Editing an antibody Fv against an HTH cro/C1-type protein

The target is an HTH cro/C1-type domain-containing protein from Eubacteriales.

Target sequence, possibly a single domain: MNDKIFGEYLRSLRKSQNPPMTQEQLAKAIGRSKMTVSQFEKGKNAPPQGELLEKIISTLTLTTEQENRLRFLSSESRRTVPCDIEDYFFENPSICKAIRAAQASSANDAFWNELSGRLKKNNDQED

Starting Fv, numbered sequentially along each of VH and VL: VH: DVQLKQSGPGLVQPSQSLSITCTVSGFSQTDYSDHWVRQSPGKGLEWLGVIDSDGSTDYNAAFISRLTISKDNSKSQVFFKMNSLQANDTGIYYCGREEDDDFLAYWGQGTSVTVSS VL: DIQMTQTTSSLSASLGDRVTISCRASQDIDGDVNWYQQKPDGTVKLLIYYTNKLQSGVPSRFSGSGSGTDYSLTISNLEQEDIATYFCQQYYDYPLTFGGGTKLEIK

Here is the predicted structure of the unmutated complex.
């Protein structure tokens, strides 16, 4: 189940901190019980989302890739939009038009990777 | 070195209460959870409950009506109290300190408890 | 409650032997198994956590394996100090539960 995949990744990220972070330390930092952290990591509860997920992310020292993977795994398990882009998604209705057009042309992951790469190049050139 | 030292009575009368204190030394921090486990001839090892560093508790449902776990972090002590002891409560009672992930990395020496009629 | 079963209650072996102690869970516990050593004097130590991770200070002749419902502790090159009772414990769900123990004796 996707809940288990999220939980295993969260446990690995927590243990990879320097120094390694215990369940108790993470729980204290996010205002929850150790039991709650244990249940997320074991896939017993649906993954955290919204403000709680962002507090977990800000507590850990993560790369952007790691942060985005946590958000994706939580959203995938719940079949929702990742919380960090939720406002952007709903504030910009034309996003759905673009996605529907891409779907209609059978755009695959390679298309989206190429597009994101182009957007990154534009941002790097616009310092 | 880490040590968990237990104190408490060895002989208890039926229907009386058992109190055990677990004193932890050799640690420089208080961010730990502590568990209680007993060992009896009839039921082997049984988990009784846990107390987190903030004082939150979770108890085995079989014992929740008569068990209280508490702690004093300033003294590095964890307290166990169980009421209404009967003969089948005879056994060895251990405190255990969790390092992470609900496993007991450090154990006390055990308190042998006999409930005599 | 998750039941942990150690069907072998006692085991005899010679110094230098390799022994394997088995533990079965009543459901899939996804590797959330610890192994403890209880010496004859009642002293308990953690040996192995999360199926196969060696606790600090534990000799490398101890190892763990398994998945799903079936787990085992292996002791290679058995030594006199290994006389003890060995318990598995699941930490997948509360209440935490233990196997019945396997008492190891050396001939």
């Amino acid at each position: 189940m996707n809940d288990k995949i999220f939980g295993e990744y969260l446990r690995s990220l927590r243990k990879s901190q320097n120094p390694p972070m215990t369940q108790e330390q993470l729980a204290k930092a996010i205002g929850r019980s150790k039991m709650t952290v244990s249940q997320f990591e074991k896939g017993k509860n649906a993954p955290p989302q919204g403000e709680l997920l962002e507090k977990i992310i800000s507590t850990l020292t993560l790369t952007t890739e790691q942060e985005n993977r946590l958000r994706f795994l939580s959203s995938e398990s719940r079949r929702t939009v990742p919380c960090d882009i939720e406002d952007y998604f709903f504030e910009n209705p034309s996003i759905c038009k673009a996605i529907r057009a891409a779907q209609a042309s059978s755009a695959n992951d390679a298309f989206w990777n190429e597009l994101s790469g182009r957007l990154k190049k534009n941002n790097d050139q616009e310092d | 070195d880490v040590q968990l030292k237990q104190s408490g009575p060895g002989l208890v009368q039926p229907s009386q209460s058992l109190s055990i204190t677990c004193t932890v030394s050799g640690f420089s921090q208080t961010d730990y959870s502590d568990h209680w486990v007993r060992q009896s001839p009839g039921k082997g090892l049984e988990w009784l409950g846990v107390i987190d560093s903030d004082g939150s508790t979770d108890y085995n449902a079989a014992f929740i009506s008569r068990l209280t776990i508490s702690k004093d972090n300033s003294k590095s002590q964890v307290f166990f109290k169980m009421n209404s002891l009967q003969a089948n409560d005879t056994g060895i009672y251990y405190c255990g300190r969790e390092e992470d992930d609900d496993f007991l990395a450090y154990w006390g020496q055990g308190t042998s408890v006999t409930v005599s009629s | 409650d998750i039941q942990m079963t150690q069907t072998t209650s006692s085991l005899s072996a010679s110094l230098g032997d390799r022994v394997t102690i088995s533990c079965r869970a009543s459901q899939d516990i996804d590797g959330d198994v610890n192994w403890y050593q209880q010496k004859p004097d009642g002293t308990v130590k953690l040996l192995i956590y999360y199926t196969n991770k060696l606790q600090s200070g534990v000799p490398s002749r101890f190892s763990g394996s398994g998945s799903g419902t079936d787990y085992s502790l292996t002791i290679s090159n058995l030594e006199q100090e290994d006389i003890a009772t060995y318990f598995c414990q699941q930490y997948y769900d509360y209440p935490l539960t233990f196997g019945g123990g396997t008492k190891l004796e050396i001939k």

All structures and outcomes here are computed rather than measured, and real binding may differ.

1. The first step is VH Ser33Arg/His35Asp/Asp52His. In the starting design, VH Ser33 hydrogen-bonds to target Glu24, VH His35 has no steady contact, and VH Asp52 rests against target Lys34, near the like charge of Glu24. The edits are predicted to weaken binding and are dropped. The variant cannot be placed reliably on the target, so the cause remains open.

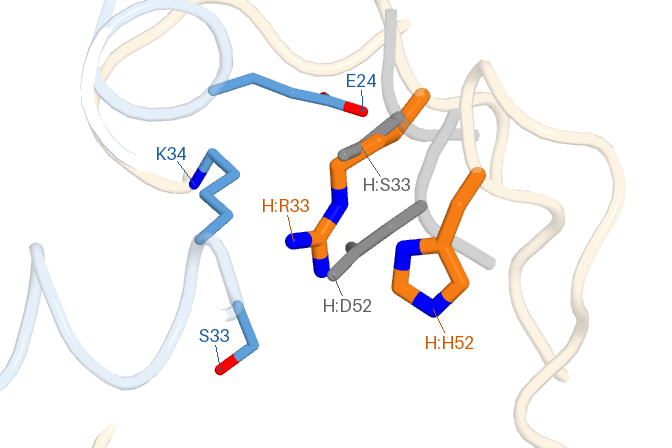
VH Ser33Arg/Asp52His near target Glu24, Ser33 and Lys34, with old side chains gray, new ones orange and target residues blue. In every panel, a dashed line is a polar contact in that particular model; the description keeps to bonds found in a majority of the models.

2. VH Asp102Glu is combined with VL Tyr50Gln/Asp93His. VH Asp102 forms a salt bridge with target Lys34, VL Asp93 pairs with target Lys44, and VL Tyr50 grazes target Arg11. Predicted affinity decreases, and the starting design stays. No dependable arrangement emerges. Removing an acid beside a lysine may be costly, though the other edits could also contribute.

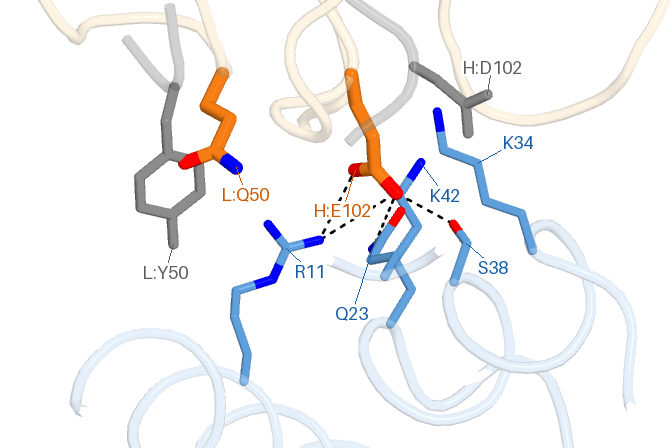
VH Asp102Glu and VL Tyr50Gln with target Arg11, Lys34 and Lys42.

3. This step makes VH Asp54Glu/Asp102Leu and VL Tyr92Phe. VH Asp54 has no consistent partner, VH Asp102 pairs with target Lys34, and VL Tyr92 lies against target Lys44. The combination is predicted to destabilize the complex and is set aside. Its contacts are uncertain, but leucine cannot form a salt bridge, which offers one possible explanation.

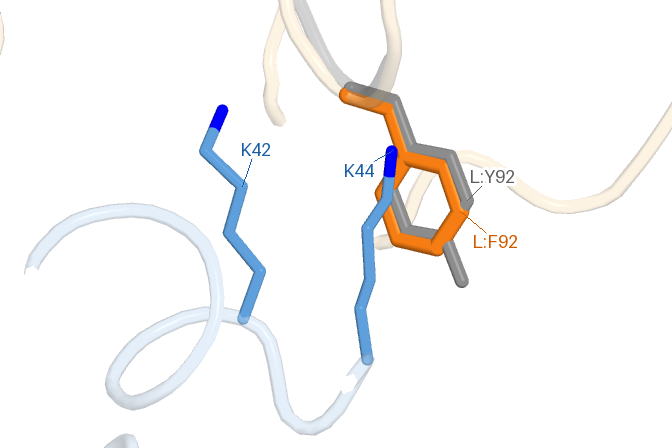
VL Tyr92Phe, laid onto the earlier pose, beside target Lys42 and Lys44.

4. VH Ser33Leu alone replaces the serine that hydrogen-bonds to target Glu24. It is predicted to impair binding, so serine stays. The bound geometry is unresolved. Since both leucine and the arginine of step 1 are larger and lack a hydroxyl, the site probably suits a small hydrogen-bond donor.

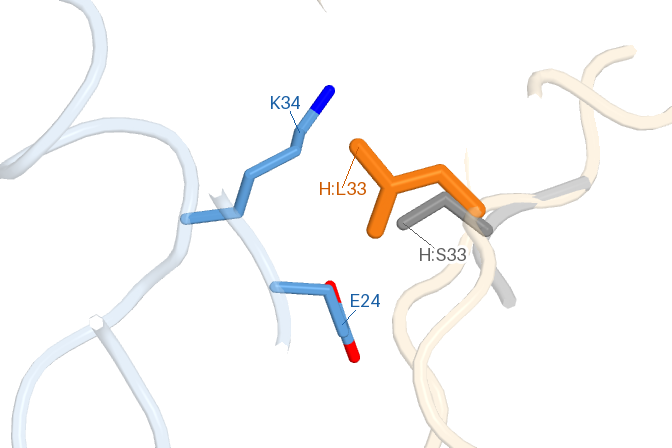
VH Ser33Leu, laid onto the earlier pose, with target Glu24 and Lys34.

5. The edits are VL Gly31Asn/Tyr91Val. VL Gly31 makes no lasting contact, while VL Tyr91 hydrogen-bonds through its backbone to target Lys42. Predicted affinity increases, and this becomes the best design so far. Valine keeps the backbone bond, which needs no aromatic ring, and asparagine finds no steady partner. The contacts do not explain the gain or show which edit supplies it.

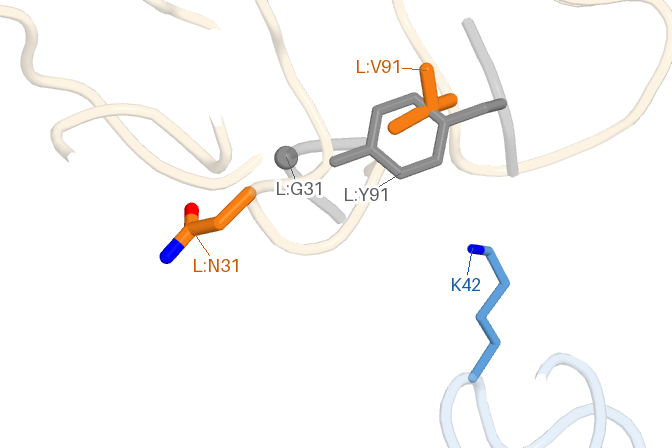
VL Gly31Asn/Tyr91Val with target Lys42.

6. VH Asp52Trp replaces an aspartate that now forms a salt bridge with target Lys34 while lying near target Glu24. The edit is predicted to weaken binding and is not kept. Tryptophan presses against target Lys34 and Met35. Elsewhere, target Lys42 exchanges VL Asp32 for VH Asp102 as its partner, and VL Tyr92 loses a backbone hydrogen bond to target Lys44. The added packing apparently does not make up for losing a compact acid beside the lysine.

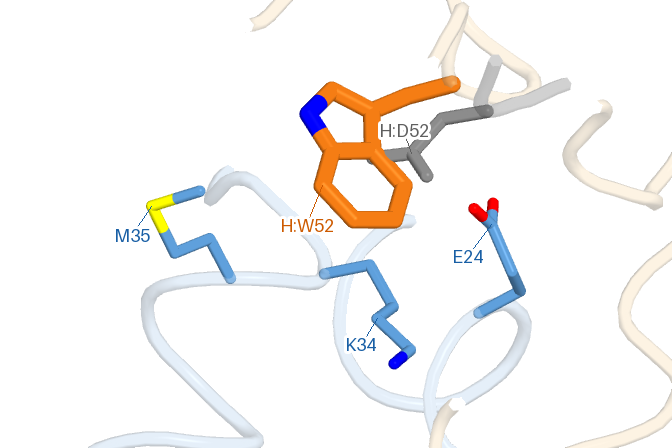
VH Asp52Trp with target Glu24, Lys34 and Met35.

7. VH Ser56Asp alters a CDR-H2 residue with no regular target contact. This is predicted to stabilize the complex and is carried forward. The aspartate settles against target Ser33. VH Asp31 gains packing with target Lys28, as does VH Val50 with target Met35, and VH Asp52 hydrogen-bonds to the backbone of target Lys34. Closer seating of VH is a plausible reason. The VL contacts lost in step 6 disappear here too, so they seem dispensable.

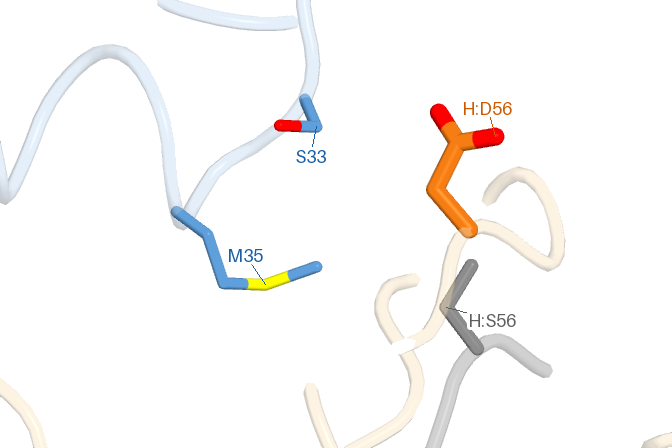
VH Ser56Asp with target Ser33 and Met35.

8. VH Asp100Ser/Asp101Tyr comes with VL Tyr92Gln. Both CDR-H3 aspartates form salt bridges with target Arg14 and Lys15 and hydrogen-bond to target Gln23. VH Asp101 also pairs with target Arg11, and VL Tyr92 leans on target Lys44. Predicted affinity decreases sharply, and the edits are discarded. No trustworthy pose results. Stripping acids from this basic patch is the likeliest cause, although no edit is isolated.

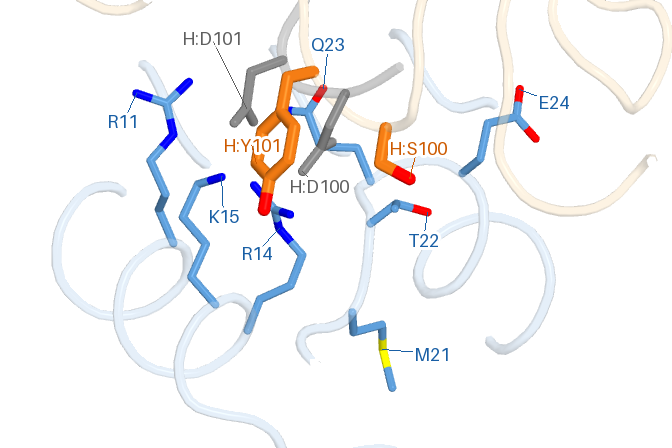
VH Asp100Ser/Asp101Tyr, laid onto the earlier pose, with target Arg11, Arg14, Lys15 and Gln23.

9. Next come VH Asp31Pro/Asp52Glu and VL Tyr92Leu. VH Asp31 forms a salt bridge with target Lys28, VH Asp52 contacts the target's Lys34 backbone and Met35, and VL Tyr92 touches target Lys44. The set is predicted to impair binding severely and is rejected. The new contacts cannot be assigned. Proline removes a charge and restricts the backbone, while glutamate lengthens a closely seated acid; either might disturb the fit, as might losing the tyrosine ring.

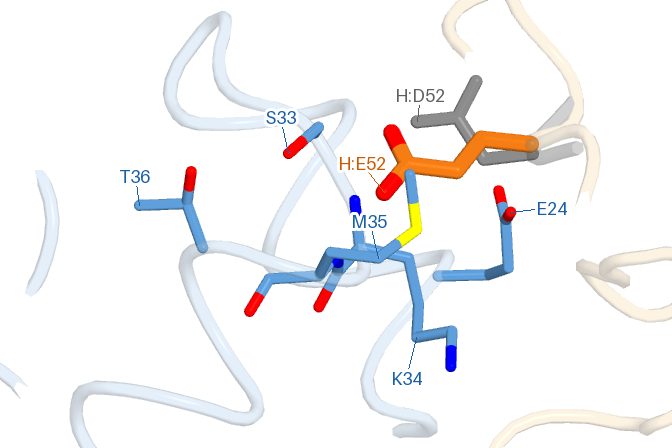
VH Asp52Glu, laid onto the earlier pose, with target Glu24, Lys34 and Met35.

10. VH Asp100Gln changes only the aspartate that pairs with target Arg14 and Lys15, rests on target Thr22 and bonds to the backbone of target Gln23. It is predicted to destabilize the complex, and aspartate is retained. Glutamine merely brushes Thr22. Although VL Tyr50 gains contact with Lys15, VH Asp101 loses its backbone bond to Gln23, and VH Asp54 loses a salt bridge with target Lys28. A longer, neutral amide seems a poor substitute for the carboxylate.

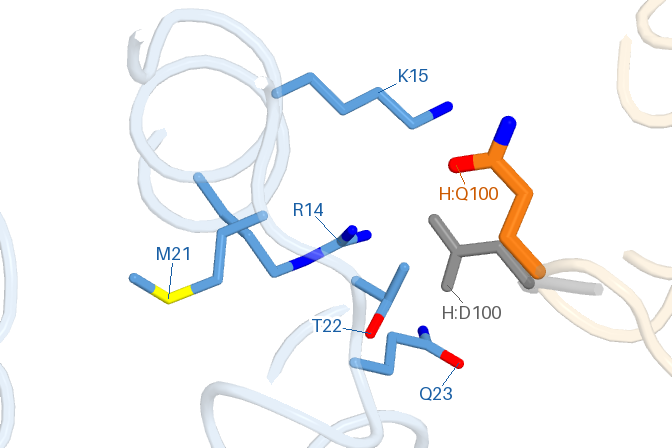
VH Asp100Gln with target Arg14, Lys15, Thr22 and Gln23.

11. VH Asp31Tyr accompanies VL Val91Trp/Tyr94Val. VH Asp31 pairs with target Lys28, the VL Val91 backbone bonds to target Lys42, and VL Tyr94 hydrogen-bonds to target Lys34 while lying against target Met35. Together the edits are predicted to weaken binding greatly, and none is kept. With the placement uncertain, lost charge, crowding by tryptophan and reduced packing on the methionine all remain possible causes.

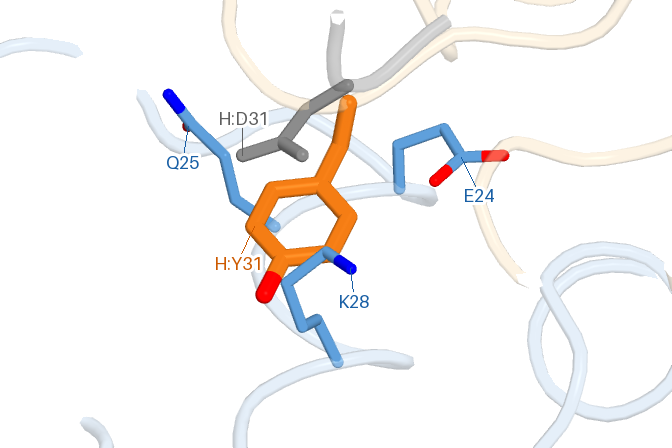
VH Asp31Tyr, laid onto the earlier pose, with target Glu24, Gln25 and Lys28.

12. This step joins VH Phe103Ile/Leu104Pro with VL Asp30Ser. Neither VH residue contacts the target steadily, and VL Asp30 sits near the like charge of target Glu8. The edits are predicted to improve binding, and all enter the best design so far. VL Ser30 hydrogen-bonds to target Lys4, while the new VH residues still lack partners. Hydrogen bonds from VH Asp101 to target Gln23 and from VL Tyr94 to target Lys34 are lost, though the Asp101 backbone bond survives. Relief of repulsion may help, but so may a reshaped CDR-H3.

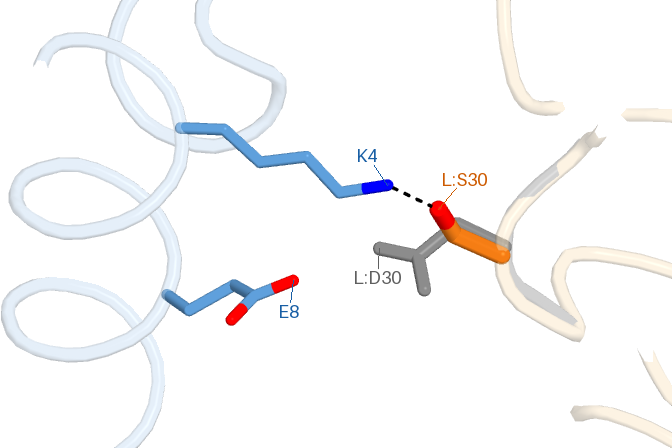
VL Asp30Ser with target Lys4 and Glu8.

13. VH Ser53Glu replaces a serine that hydrogen-bonds to target Glu24 and Lys28, with its backbone also engaging Glu24. Predicted affinity decreases steeply, so serine remains. Glutamate forms a salt bridge with Lys28 but lies against the negative Glu24, and the contacts gained by VH Asp31, Val50 and Asp52 in step 7 vanish. Repulsion and extra length probably outweigh the new ion pair.

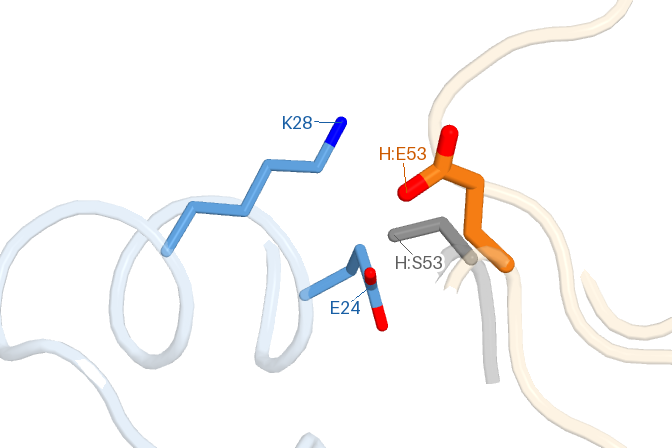
VH Ser53Glu with target Glu24 and Lys28.

14. VH Asp31Gln/Ser53Arg is paired with VL Tyr50Glu. VH Asp31 engages target Lys28, VH Ser53 bonds to target Glu24 and Lys28, and VL Tyr50 just reaches target Arg11. The variant is predicted to impair binding and is dropped. Arginine pairs with Glu24 and bonds to the backbones of target Ala27 and Arg32, and the new glutamate pairs with target Lys15. However, glutamine only skims the target, while VH Asp54 and Asp100 lose salt bridges to Lys28 and Lys15, respectively. The new interactions appear to be worth less than those given up.

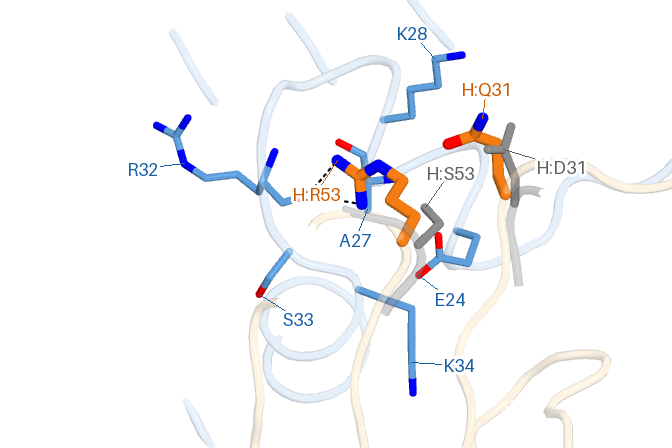
VH Asp31Gln/Ser53Arg with target Glu24, Ala27, Lys28 and Arg32.

15. VH Ser53Asp/Asp100Asn alters the serine at target Glu24 and Lys28 and the acid at target Arg14 and Lys15. The pair is predicted to destabilize the complex markedly and is not adopted. VH Asp53 finds no stable contact, and VH Asn100 only rests on target Thr22. The Fv shifts, making new VL contacts but losing the bond between VH Ser33 and target Glu24. The penalties inferred in steps 10 and 13 may both apply, even with shorter side chains.

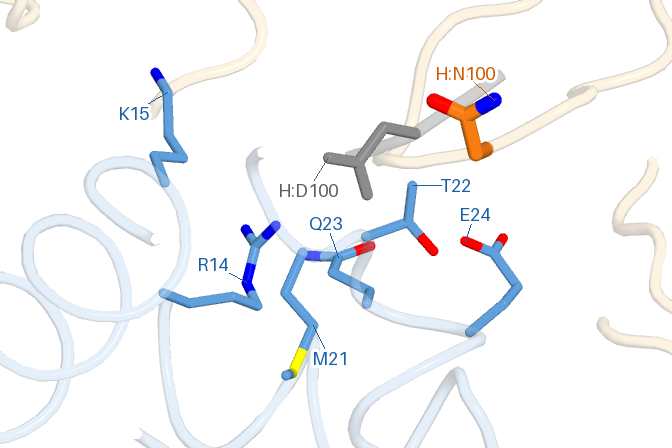
VH Asp100Asn with target Arg14, Lys15, Thr22 and Gln23.

16. VH Asp100Gln returns alongside VL Val91Ala/Tyr92Asp. The old aspartate pairs with target Arg14 and Lys15, the valine backbone bonds to target Lys42, and the tyrosine lies on target Lys44. Predicted affinity decreases, leaving the best design so far unchanged. Glutamine touches only target Thr22, and alanine keeps the backbone bond. VL Asp92 pairs with target Lys4 but approaches target Glu8, and CDR-H2 contacts rearrange. Given step 10, the VH edit could account for the loss; the effect of the VL edits is unclear.

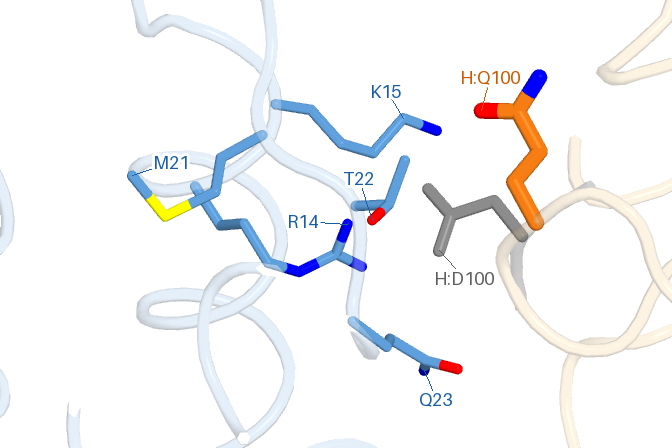
VH Asp100Gln beside target Arg14, Lys15, Met21, Thr22 and Gln23.

17. VH Asp102Thr replaces an aspartate that now forms salt bridges with target Lys34 and Lys42 and hydrogen-bonds to target Ser38. This single edit is predicted to weaken binding substantially and is discarded. No credible bound arrangement is found. Negative charge between the lysines probably matters, and the glutamate of step 2 hints that length may too, although other edits accompany it.

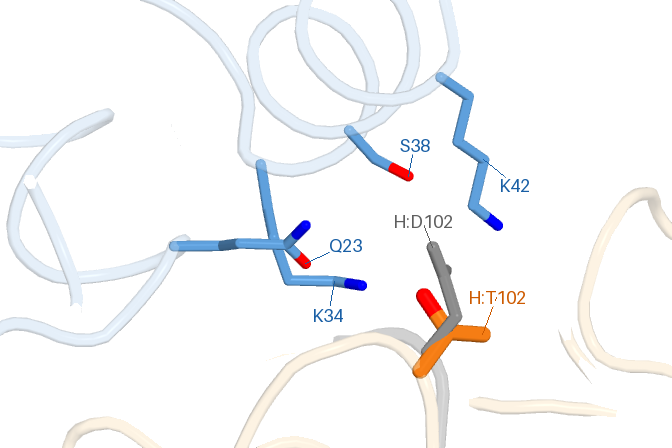
VH Asp102Thr with target Gln23, Lys34, Ser38 and Lys42.

The best design overall carries VH Ser56Asp/Phe103Ile/Leu104Pro and VL Asp30Ser/Gly31Asn/Tyr91Val. These edits are predicted to strengthen binding greatly relative to the start, with moderate confidence in the modelled interface.

Final sequence: VH: DVQLKQSGPGLVQPSQSLSITCTVSGFSQTDYSDHWVRQSPGKGLEWLGVIDSDGDTDYNAAFISRLTISKDNSKSQVFFKMNSLQANDTGIYYCGREEDDDIPAYWGQGTSVTVSS VL: DIQMTQTTSSLSASLGDRVTISCRASQDISNDVNWYQQKPDGTVKLLIYYTNKLQSGVPSRFSGSGSGTDYSLTISNLEQEDIATYFCQQVYDYPLTFGGGTKLEIK

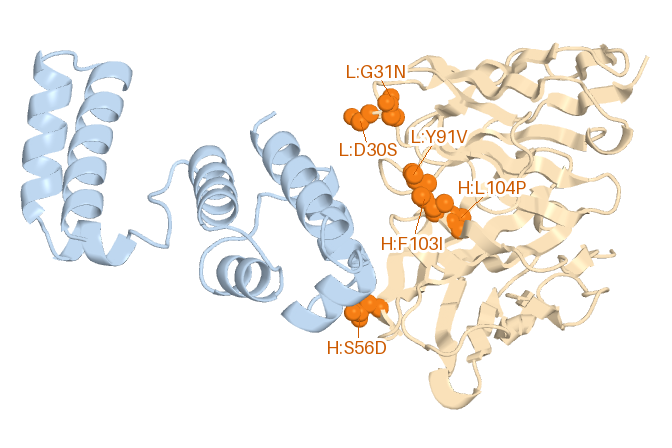
The whole final complex, with the target pale blue, the Fv pale orange and side chains that differ from the start as orange spheres.

The predictions favor short acidic side chains placed against this target's basic residues. In CDR-H3, VH Asp100 and Asp101 meet the target's Arg11, Arg14 and Lys15 patch, while VH Glu98 and Asp102 meet target Lys34, with Asp102 also reaching target Lys42. Single edits support aspartate at VH 52, 56, 100 and 102. VH Asp31 and Asp54 pair with target Lys28, VL Asp32 with target Arg11, and VL Asp93 with target Lys44, though none is tested alone.

Beside the target's own acids, the predictions favor small hydroxyl residues: VH Ser33 and Ser53 at target Glu24 and, less certainly, VL Ser30 near target Lys4 and Glu8. VH Val50 and VL Tyr94 cover target Met35, VL Tyr92 lies along target Lys44, and VL Val91 contributes through its backbone. The changes to avoid are neutralizing the CDR-H3 aspartates, placing an acid at VH 53, and enlarging VH 33, 52 or 53, even when the larger side chain offers new contacts.